The target is a PepSY domain-containing protein, possibly just one domain of it.

Target sequence: MLNNTELESVKTIVNVIPFSIEKNDAQNIVSNYSKQYSVQVQKLIYYPYYWILFEFTVKTLFGKSRKTKASCLVDLINNHAATTDKFELYEAEVLKNSVLEHDYSPEEAVKTARTYLTHSSIHNTKVLFAPDSKIKKESLVYKPFWIVKCTNRDRHSFKVIVDAVTGKFQLL

Starting binder sequence: GFEKMMSMQPSKEFEEIRKKAQDDSLSGKELMKLIKENFKLIGKNPEIKEYQEKHGGLNPFFFFFKR

The two are predicted to dock like this:
Amino acid sequence: MLNNTELESVKTIVNVIPFSIEKNDAQNIVSNYSKQYSVQVQKLIYYPYYWILFEFTVKTLFGKSRKTKASCLVDLINNHAATTDKFELYEAEVLKNSVLEHDYSPEEAVKTARTYLTHSSIHNTKVLFAPDSKIKKESLVYKPFWIVKCTNRDRHSFKVIVDAVTGKFQLL
Amino acid sequence: GFEKMMSMQPSKEFEEIRKKAQDDSLSGKELMKLIKENFKLIGKNPEIKEYQEKHGGLNPFFFFFKR
Repeated sequence: MLNNTELESVKTIVNVIPFSIEKNDAQNIVSNYSKQYSVQVQKLIYYPYYWILFEFTVKTLFGKSRKTKASCLVDLINNHAATTDKFELYEAEVLKNSVLEHDYSPEEAVKTARTYLTHSSIHNTKVLFAPDSKIKKESLVYKPFWIVKCTNRDRHSFKVIVDAVTGKFQLL
Repeated sequence: GFEKMMSMQPSKEFEEIRKKAQDDSLSGKELMKLIKENFKLIGKNPEIKEYQEKHGGLNPFFFFFKR
């Protein structure tokens, strides 16, 4: 069995969603929000999603058919789906203990995405989704978050989670 | 500031996670477990989910919603 030091050194390769909030940016965001705290960025963590690109056929006027695509992300911890625009991915070598383990399988995520797109096409007409759509691409992808420790000199410490894509943050 | 965020704490479960996360002796594994629990609580709160879907505020999932 690996000890904590050995687990901290194990690395893995993951596909990462592009982000613009680097370590120093996360530091500044939190420091600027409350200047009375000592701020230390501790680590970057990686949140699992399943990306699916569907292709389906839509009939147009005069009986013609057109192929259409729908891009979907499924949160693999909460099993929520959303549509997304095209984005580029890059591979990164990261510490395995910085990767949140998914709770949902790719198969469950695909089912959730199909259900979401079907309901979305009925209510919003943004995507005309057919139940027999085909998967063109699918991939496990990760969204990075900074974990930041804040310390009051006379009291306790607490942690803040900073979204590395948007710079938004929340208490842990 | 952060004191105001803490006073707006909605539930006992968030307070319990926050208290545990203050422990400086946590292993990296224990911290990751608490972080995951925090994300699960955020995802279960329909009021936070609805607000963040409209305004892109505190929900860490905002990035993937299409405009």

All structures and binding effects here are model predictions, and experiments might show something different.

## Round 1

What does M5S+F61Y do to the starting design?

It is about as good a predicted binder, so the baseline stays. Binder Met5 rests against target Tyr33 and Leu171, which the short Ser5 no longer holds. Binder Phe61 only grazes target Lys143, whereas Tyr61 lies against target Gln170 and hydrogen-bonds to it. Gain and loss may cancel.

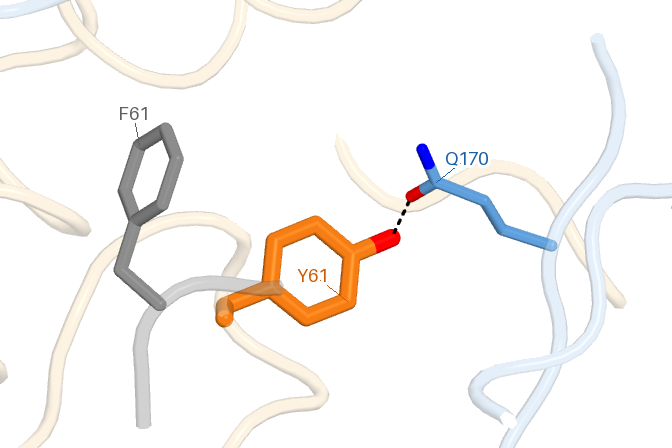
F61Y beside target Gln170, with the old side chain gray, the new one orange and target residues blue. Each close-up shows one of several predicted models, with close polar atoms joined by dashes; some don't hold up in repeat predictions, and the text doesn't count them.

## Round 2

How does E3D+F61L compare?

The score hardly moves, and neither change is kept. Binder Glu3 hydrogen-bonds to target Gln36 and Tyr37; the shorter Asp3 keeps only the Tyr37 bond. Binder Leu61 finds a nonpolar partner in target Phe145, perhaps offsetting that loss.

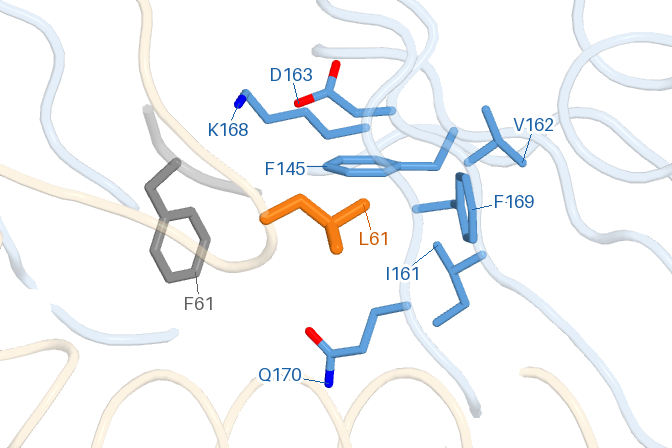
F61L among target residues including Phe145, Ile161 and Phe169.

## Round 3

What comes of K49W+F65L?

Predicted binding is about the same, leaving the baseline in place. Binder Lys49 only brushes target His80, and Trp49 finds no lasting partner. Binder Leu65 gives up the contact Phe65 has with target Ala82. Both positions appear peripheral.

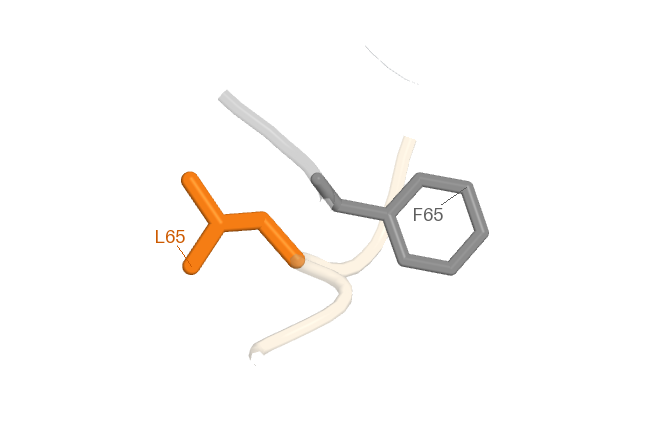
F65L, with no target residue near enough to be drawn.

## Round 4

And K36R+F39M, both in the binder's third helix?

This is a poorer predicted binder and is dropped. Arg36 preserves Lys36's salt bridge to target Asp103 and its bond to the Glu101 backbone, but loses Ile77. Binder Phe39 fills a hydrophobic patch of target Tyr47, Leu100, Phe145 and Ile161, of which Met39 reaches only Tyr47. A flexible chain probably covers this patch less well than a ring, though either change could contribute.

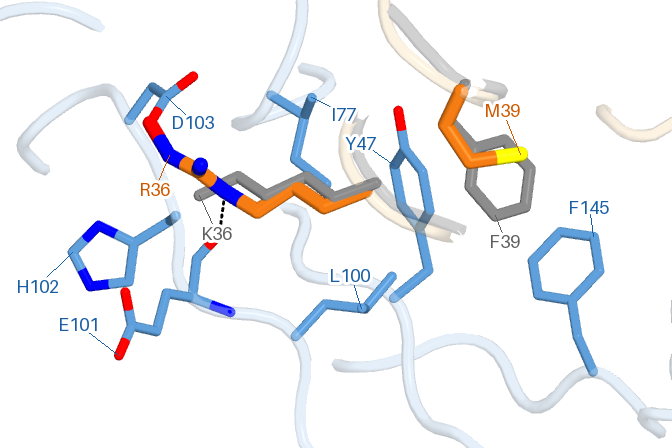
F39M and K36R near target Tyr47, Ile77, Leu100, Asp103 and Phe145.

## Round 5

Does R18Q+L58Q make a difference?

By the score it is level with the baseline, which stays. Binder Arg18 lies along target Leu171 and Leu172 and bonds to the latter's backbone; Gln18 retains just the packing on Leu172. Binder Gln58 skims target Thr166, where Leu58 has no stable contact. A new bond from binder Asn38 to the target Leu171 backbone may compensate.

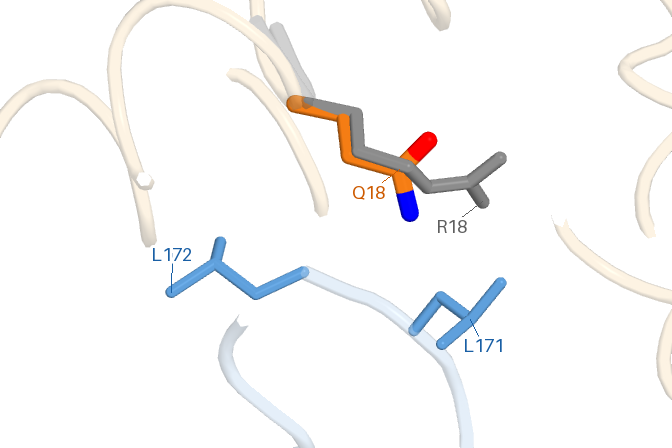
R18Q next to target Leu171 and Leu172.

## Round 6

What happens with I35A+P60A?

The result is a better predicted binder and becomes the baseline. Binder Ile35 contacts target Ile45, Ile147 and Leu172, while Ala35 keeps only Leu172. Neither Pro60 nor Ala60 in the binder's loop has a steady partner.

The pose shifts, however: binder Asp24 gains a salt bridge to target Lys159, and binder Lys29 reaches target Ile77 and the Glu101 backbone. A smaller side chain in the third helix, or a loop freed of proline, may allow this seating; the round cannot separate them.

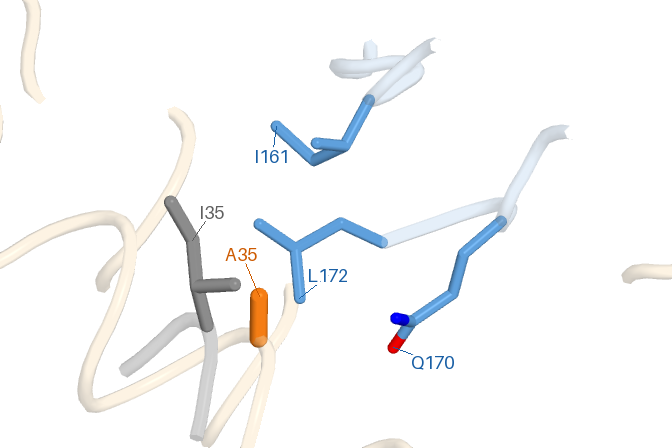
I35A beside target Ile161, Gln170 and Leu172.

## Round 7

How does the new baseline take E3N+R18F?

The variant is inferior by the score and is set aside. Binder Asn3 loses Glu3's hydrogen bond to target Tyr37. Binder Phe18 spreads over target Phe158, Leu171 and Leu172, where Arg18 now meets only Leu172. But the binder moves, parting its Asp24 from target Lys159 and its Lys29 from target Ile77, which may outweigh the added packing.

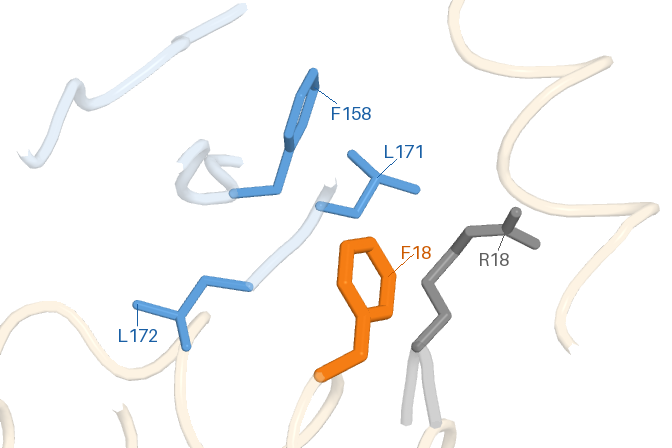
R18F against target Phe158, Leu171 and Leu172.

## Round 8

Where does M5L+R18Q lead?

It gives a far poorer predicted binder, and the baseline stands. Binder Leu5 keeps Met5's partners, target Tyr33 and Leu171, and binder Gln18 adds Leu171 to Leu172. These local contacts do not explain the drop. The pose shifts, again costing the links from binder Asp24 to target Lys159 and binder Lys29 to target Ile77. R18Q is tolerated in round 5, so Leu5 or the altered baseline may matter.

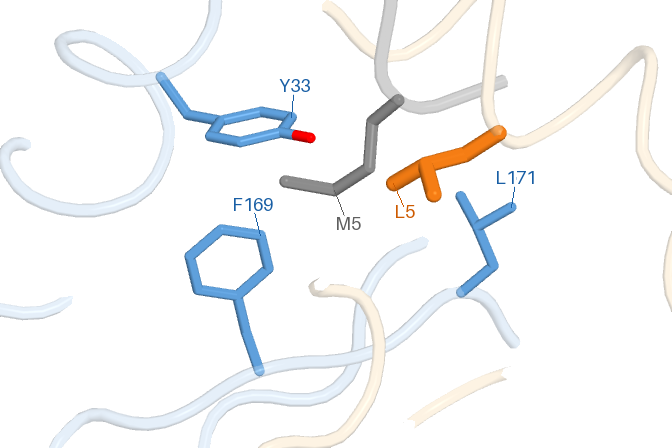
M5L near target Tyr33, Phe169 and Leu171.

## Round 9

What is the effect of L58E+F64M?

Predicted binding is essentially unchanged, so neither is adopted. Binder Leu58, now against target Gln170, becomes a glutamate that only skims target Lys168. Binder Met64 keeps Phe64's contact with target Leu73 and picks up Ile17, but loses Tyr49, Ala82 and a backbone bond to Lys143. This end of the binder seems adaptable.

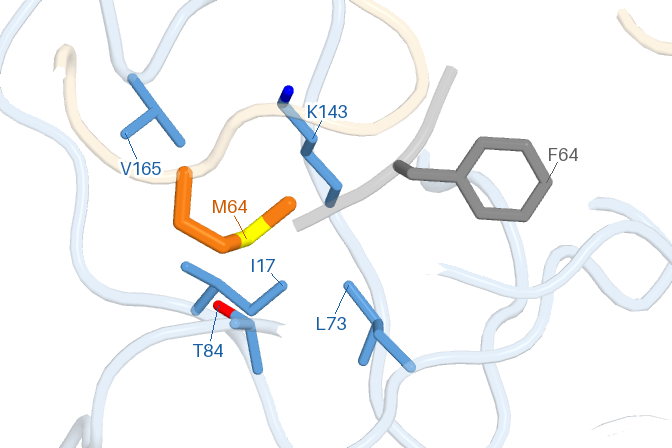
F64M with target Ile17, Leu73, Thr84, Lys143 and Val165.

## Round 10

How does K33L+G57R fare?

By the score it is inferior, and it is discarded. Binder Leu33 retains little of Lys33's contact with target Ile77. Binder Arg57 reaches target Phe169, whereas Gly57 only brushes Lys168, yet neighbouring binder Gly56 loses its backbone hydrogen bond to Phe169. Binder Asn38 also lets go of target Gln170. Glycine may permit a loop shape that arginine disfavors.

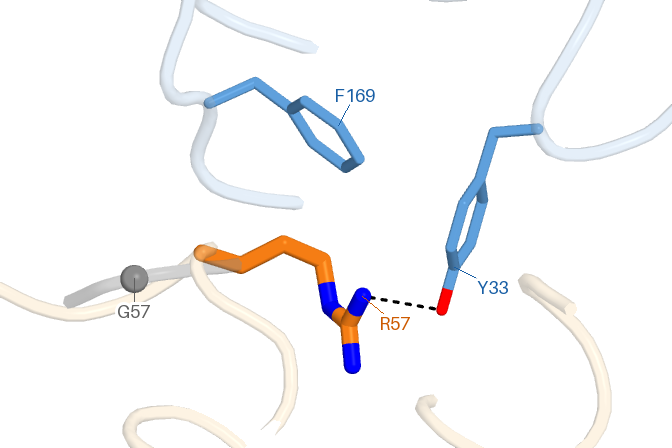
G57R near target Tyr33 and Phe169.

## Round 11

What about two phenylalanines, L31F+H55F?

They make a poorer predicted binder and are not kept. Binder Leu31 sits among target Ile147, Ile161 and Leu172; Phe31 trades Ile161 for Lys43 and Lys159. Binder Phe55 loses His55's contact with target Tyr33. The pose shifts, undoing the links that binder Asp24 and Lys29 gain in round 6. The ring at 31 may be too bulky for that seating.

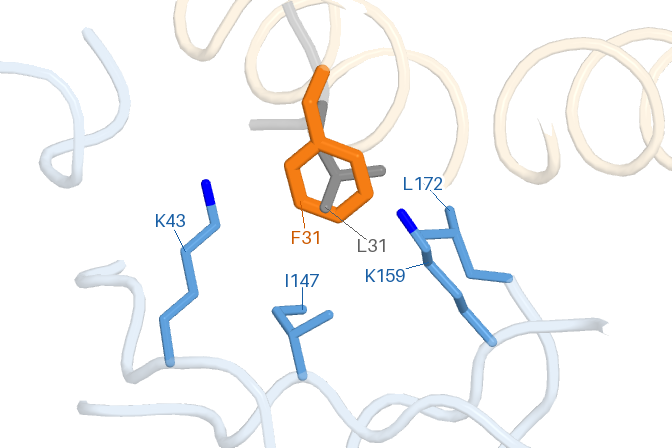
L31F among target Lys43, Ile147, Lys159 and Leu172.

## Round 12

What follows from I17A+K66Q?

This design is far inferior by the score, so the baseline holds. Binder Ile17 leans on target Leu172, which Ala17 fails to hold, and binder Arg18 loses Leu172 too as the pose moves. At binder position 66, a faint touch on target Thr84 becomes one on Lys168. Lost hydrophobic support around Leu172 seems the likelier cause.

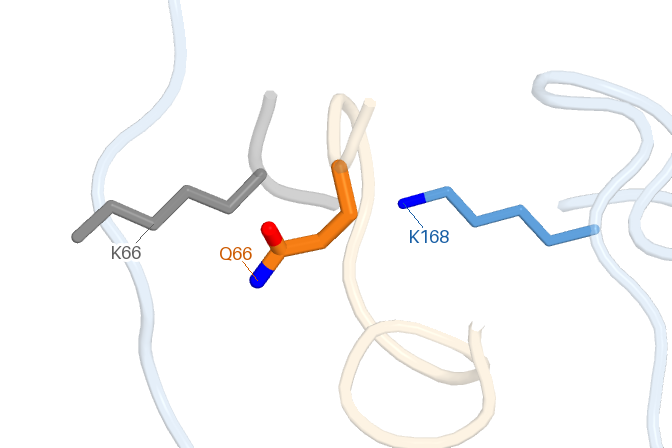
K66Q beside target Lys168.

## Round 13

And with I17Y+A21Y in the binder's second helix?

The outcome is a much poorer predicted binder, also dropped. Binder Ile17 and Ala21 both contact target Leu172, and Ala21's backbone bonds to target Lys159. Neither tyrosine keeps a stable contact, and the binder shifts. With round 12, this suggests a close fit that neither shrinking nor enlarging position 17 preserves, though both variants carry a second change.

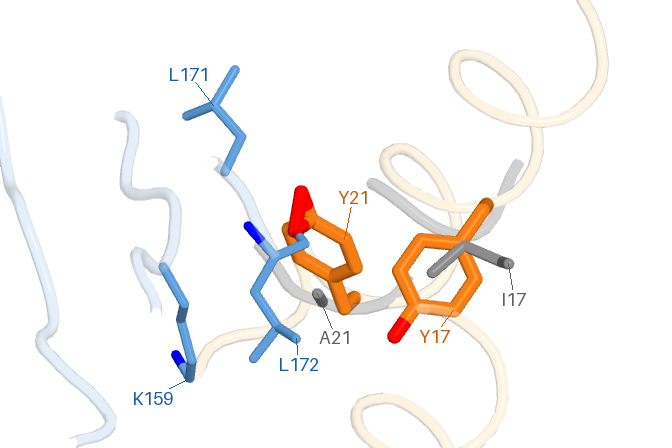
A21Y and I17Y near target Lys159, Leu171 and Leu172.

## Round 14

How does L34W+N38H turn out?

It is much inferior by the score and goes no further. Binder Leu34 hardly reaches target Leu172, while Trp34 presses on both Leu172 and Lys159. Binder His38 still meets Leu172 but lacks Asn38's hydrogen bonds to target Gln170 and the Leu171 backbone. The pose moves and binder Asp24 loses target Lys159, so crowding and missing bonds may both count.

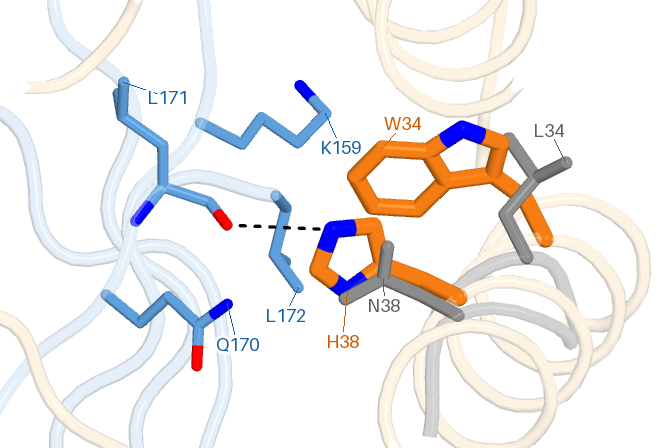
N38H and L34W with target Lys159, Gln170, Leu171 and Leu172.

## Round 15

What if the pair is L34W+N59Q?

That is a poorer predicted binder, and the baseline remains. Binder Trp34 now lies on target Lys159 and Ile161, and binder Gln59 loses Asn59's faint contact with target Lys168. The binder takes a different pose. Both tryptophan designs move and fall behind, suggesting too little room at position 34.

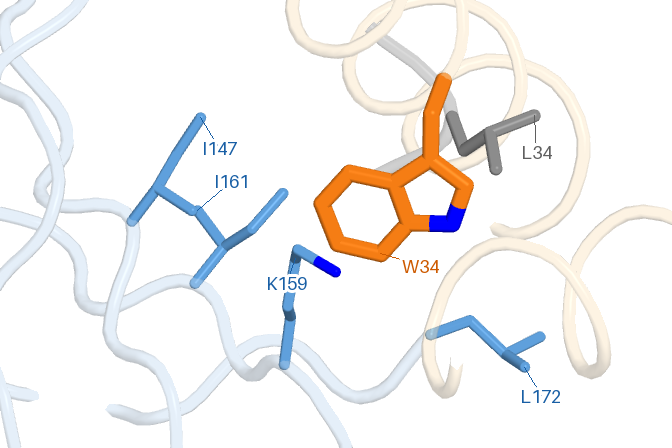
L34W among target Ile147, Lys159, Ile161 and Leu172.

## Round 16

What does P10K+Q22N bring?

This design is superior by the score, and both changes enter the baseline. Binder position 10 has no lasting target contact as proline or lysine. Binder Asn22 keeps Gln22's packing and backbone bond with target Ser157 and adds a hydrogen bond to the serine side chain. Binder Arg18 regains the target Leu172 backbone, and binder Phe2 regains Leu171. The shorter amide plausibly suits Ser157, though P10K may help indirectly.

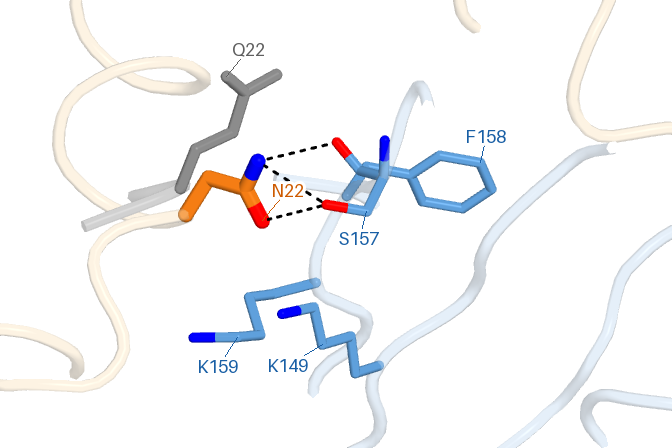
Q22N near target Lys149, Ser157, Phe158 and Lys159.

## Round 17

Does G1A+I42V alter the picture?

It yields a poorer predicted binder, so it is left out. Binder Ala1 rests on target Tyr33, which Gly1 only grazes, but binder Met5 loses Tyr33 and binder Glu3 loses target Tyr37. Binder Val42 forfeits Ile42's light touch on target Gln170. The added methyl at position 1 may unsettle the first helix.

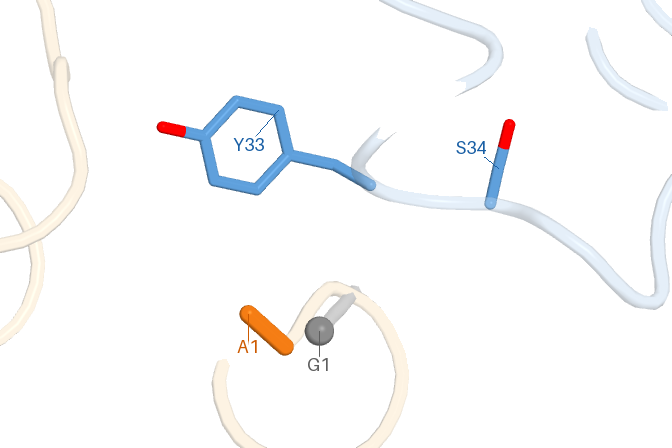
G1A beside target Tyr33 and Ser34.

## Round 18

How does F2M+G28F perform?

By the score it is inferior, and the baseline is retained. Binder Phe2 fills a largely hydrophobic pocket; Met2 keeps target Tyr33, Ser34, Phe158 and Phe169 there but loses Val30, Tyr37, Val160 and Leu171. Binder Phe28 contacts target Lys43, Ile45, Asn97 and Ser98, where Gly28 barely reaches the surface, and the pose shifts. An underfilled pocket, new bulk or both may be responsible.

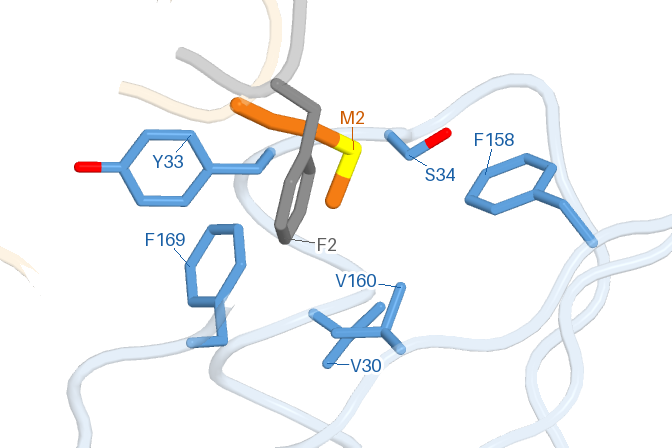
F2M within target Val30, Tyr33, Ser34, Phe158, Val160 and Phe169.

## The resulting design

The best design comes from round 16 and carries P10K+Q22N+I35A+P60A. It is a far better predicted binder than the start, with a confidently modelled interface.

Final binder sequence: GFEKMMSMQKSKEFEEIRKKANDDSLSGKELMKLAKENFKLIGKNPEIKEYQEKHGGLNAFFFFFKR

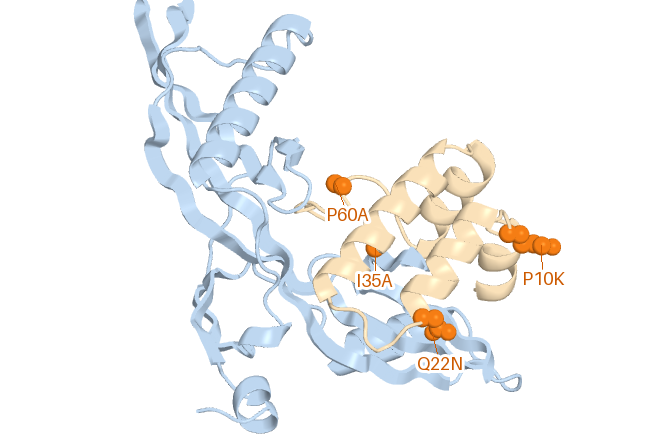
The whole final complex, with the target pale blue, the binder pale orange and side chains that differ from the start as orange spheres.

## What does this target want from a binder?

The predictions favor an aromatic ring at binder position 2, in the pocket around target Tyr33, Phe158 and Phe169, supported by binder Met5 and Met6. Around target Leu172 they favor a close, mostly aliphatic fit: binder Ile17, Leu31 and small alanines at 21 and 35. Binder Met32 and Phe61 cover the hydrophobic patch at target Phe145 and Ile161.

Polar partners appear to set the pose. The favored arrangement pairs binder Glu3 with target Gln36 and Tyr37, binder Asn22 with target Ser157, binder Asp24 with target Lys149 and Lys159, and binder Asn38 with target Gln170. Binder Lys29 and Lys33 meet target Asp103, and the glycine loop at binder 56 and 57 runs alongside target Phe169.

Since changes come in pairs, single-position preferences remain inferences. The predictions disfavor bulky aromatics at binder positions 17, 18, 21, 28, 31 and 34, and trimming Phe2 or Ile17, while positions 49, 58, 64 and 65 look more forgiving. Above all, they warn against adding local packing at the cost of the contacts made by binder Asp24 and Lys29.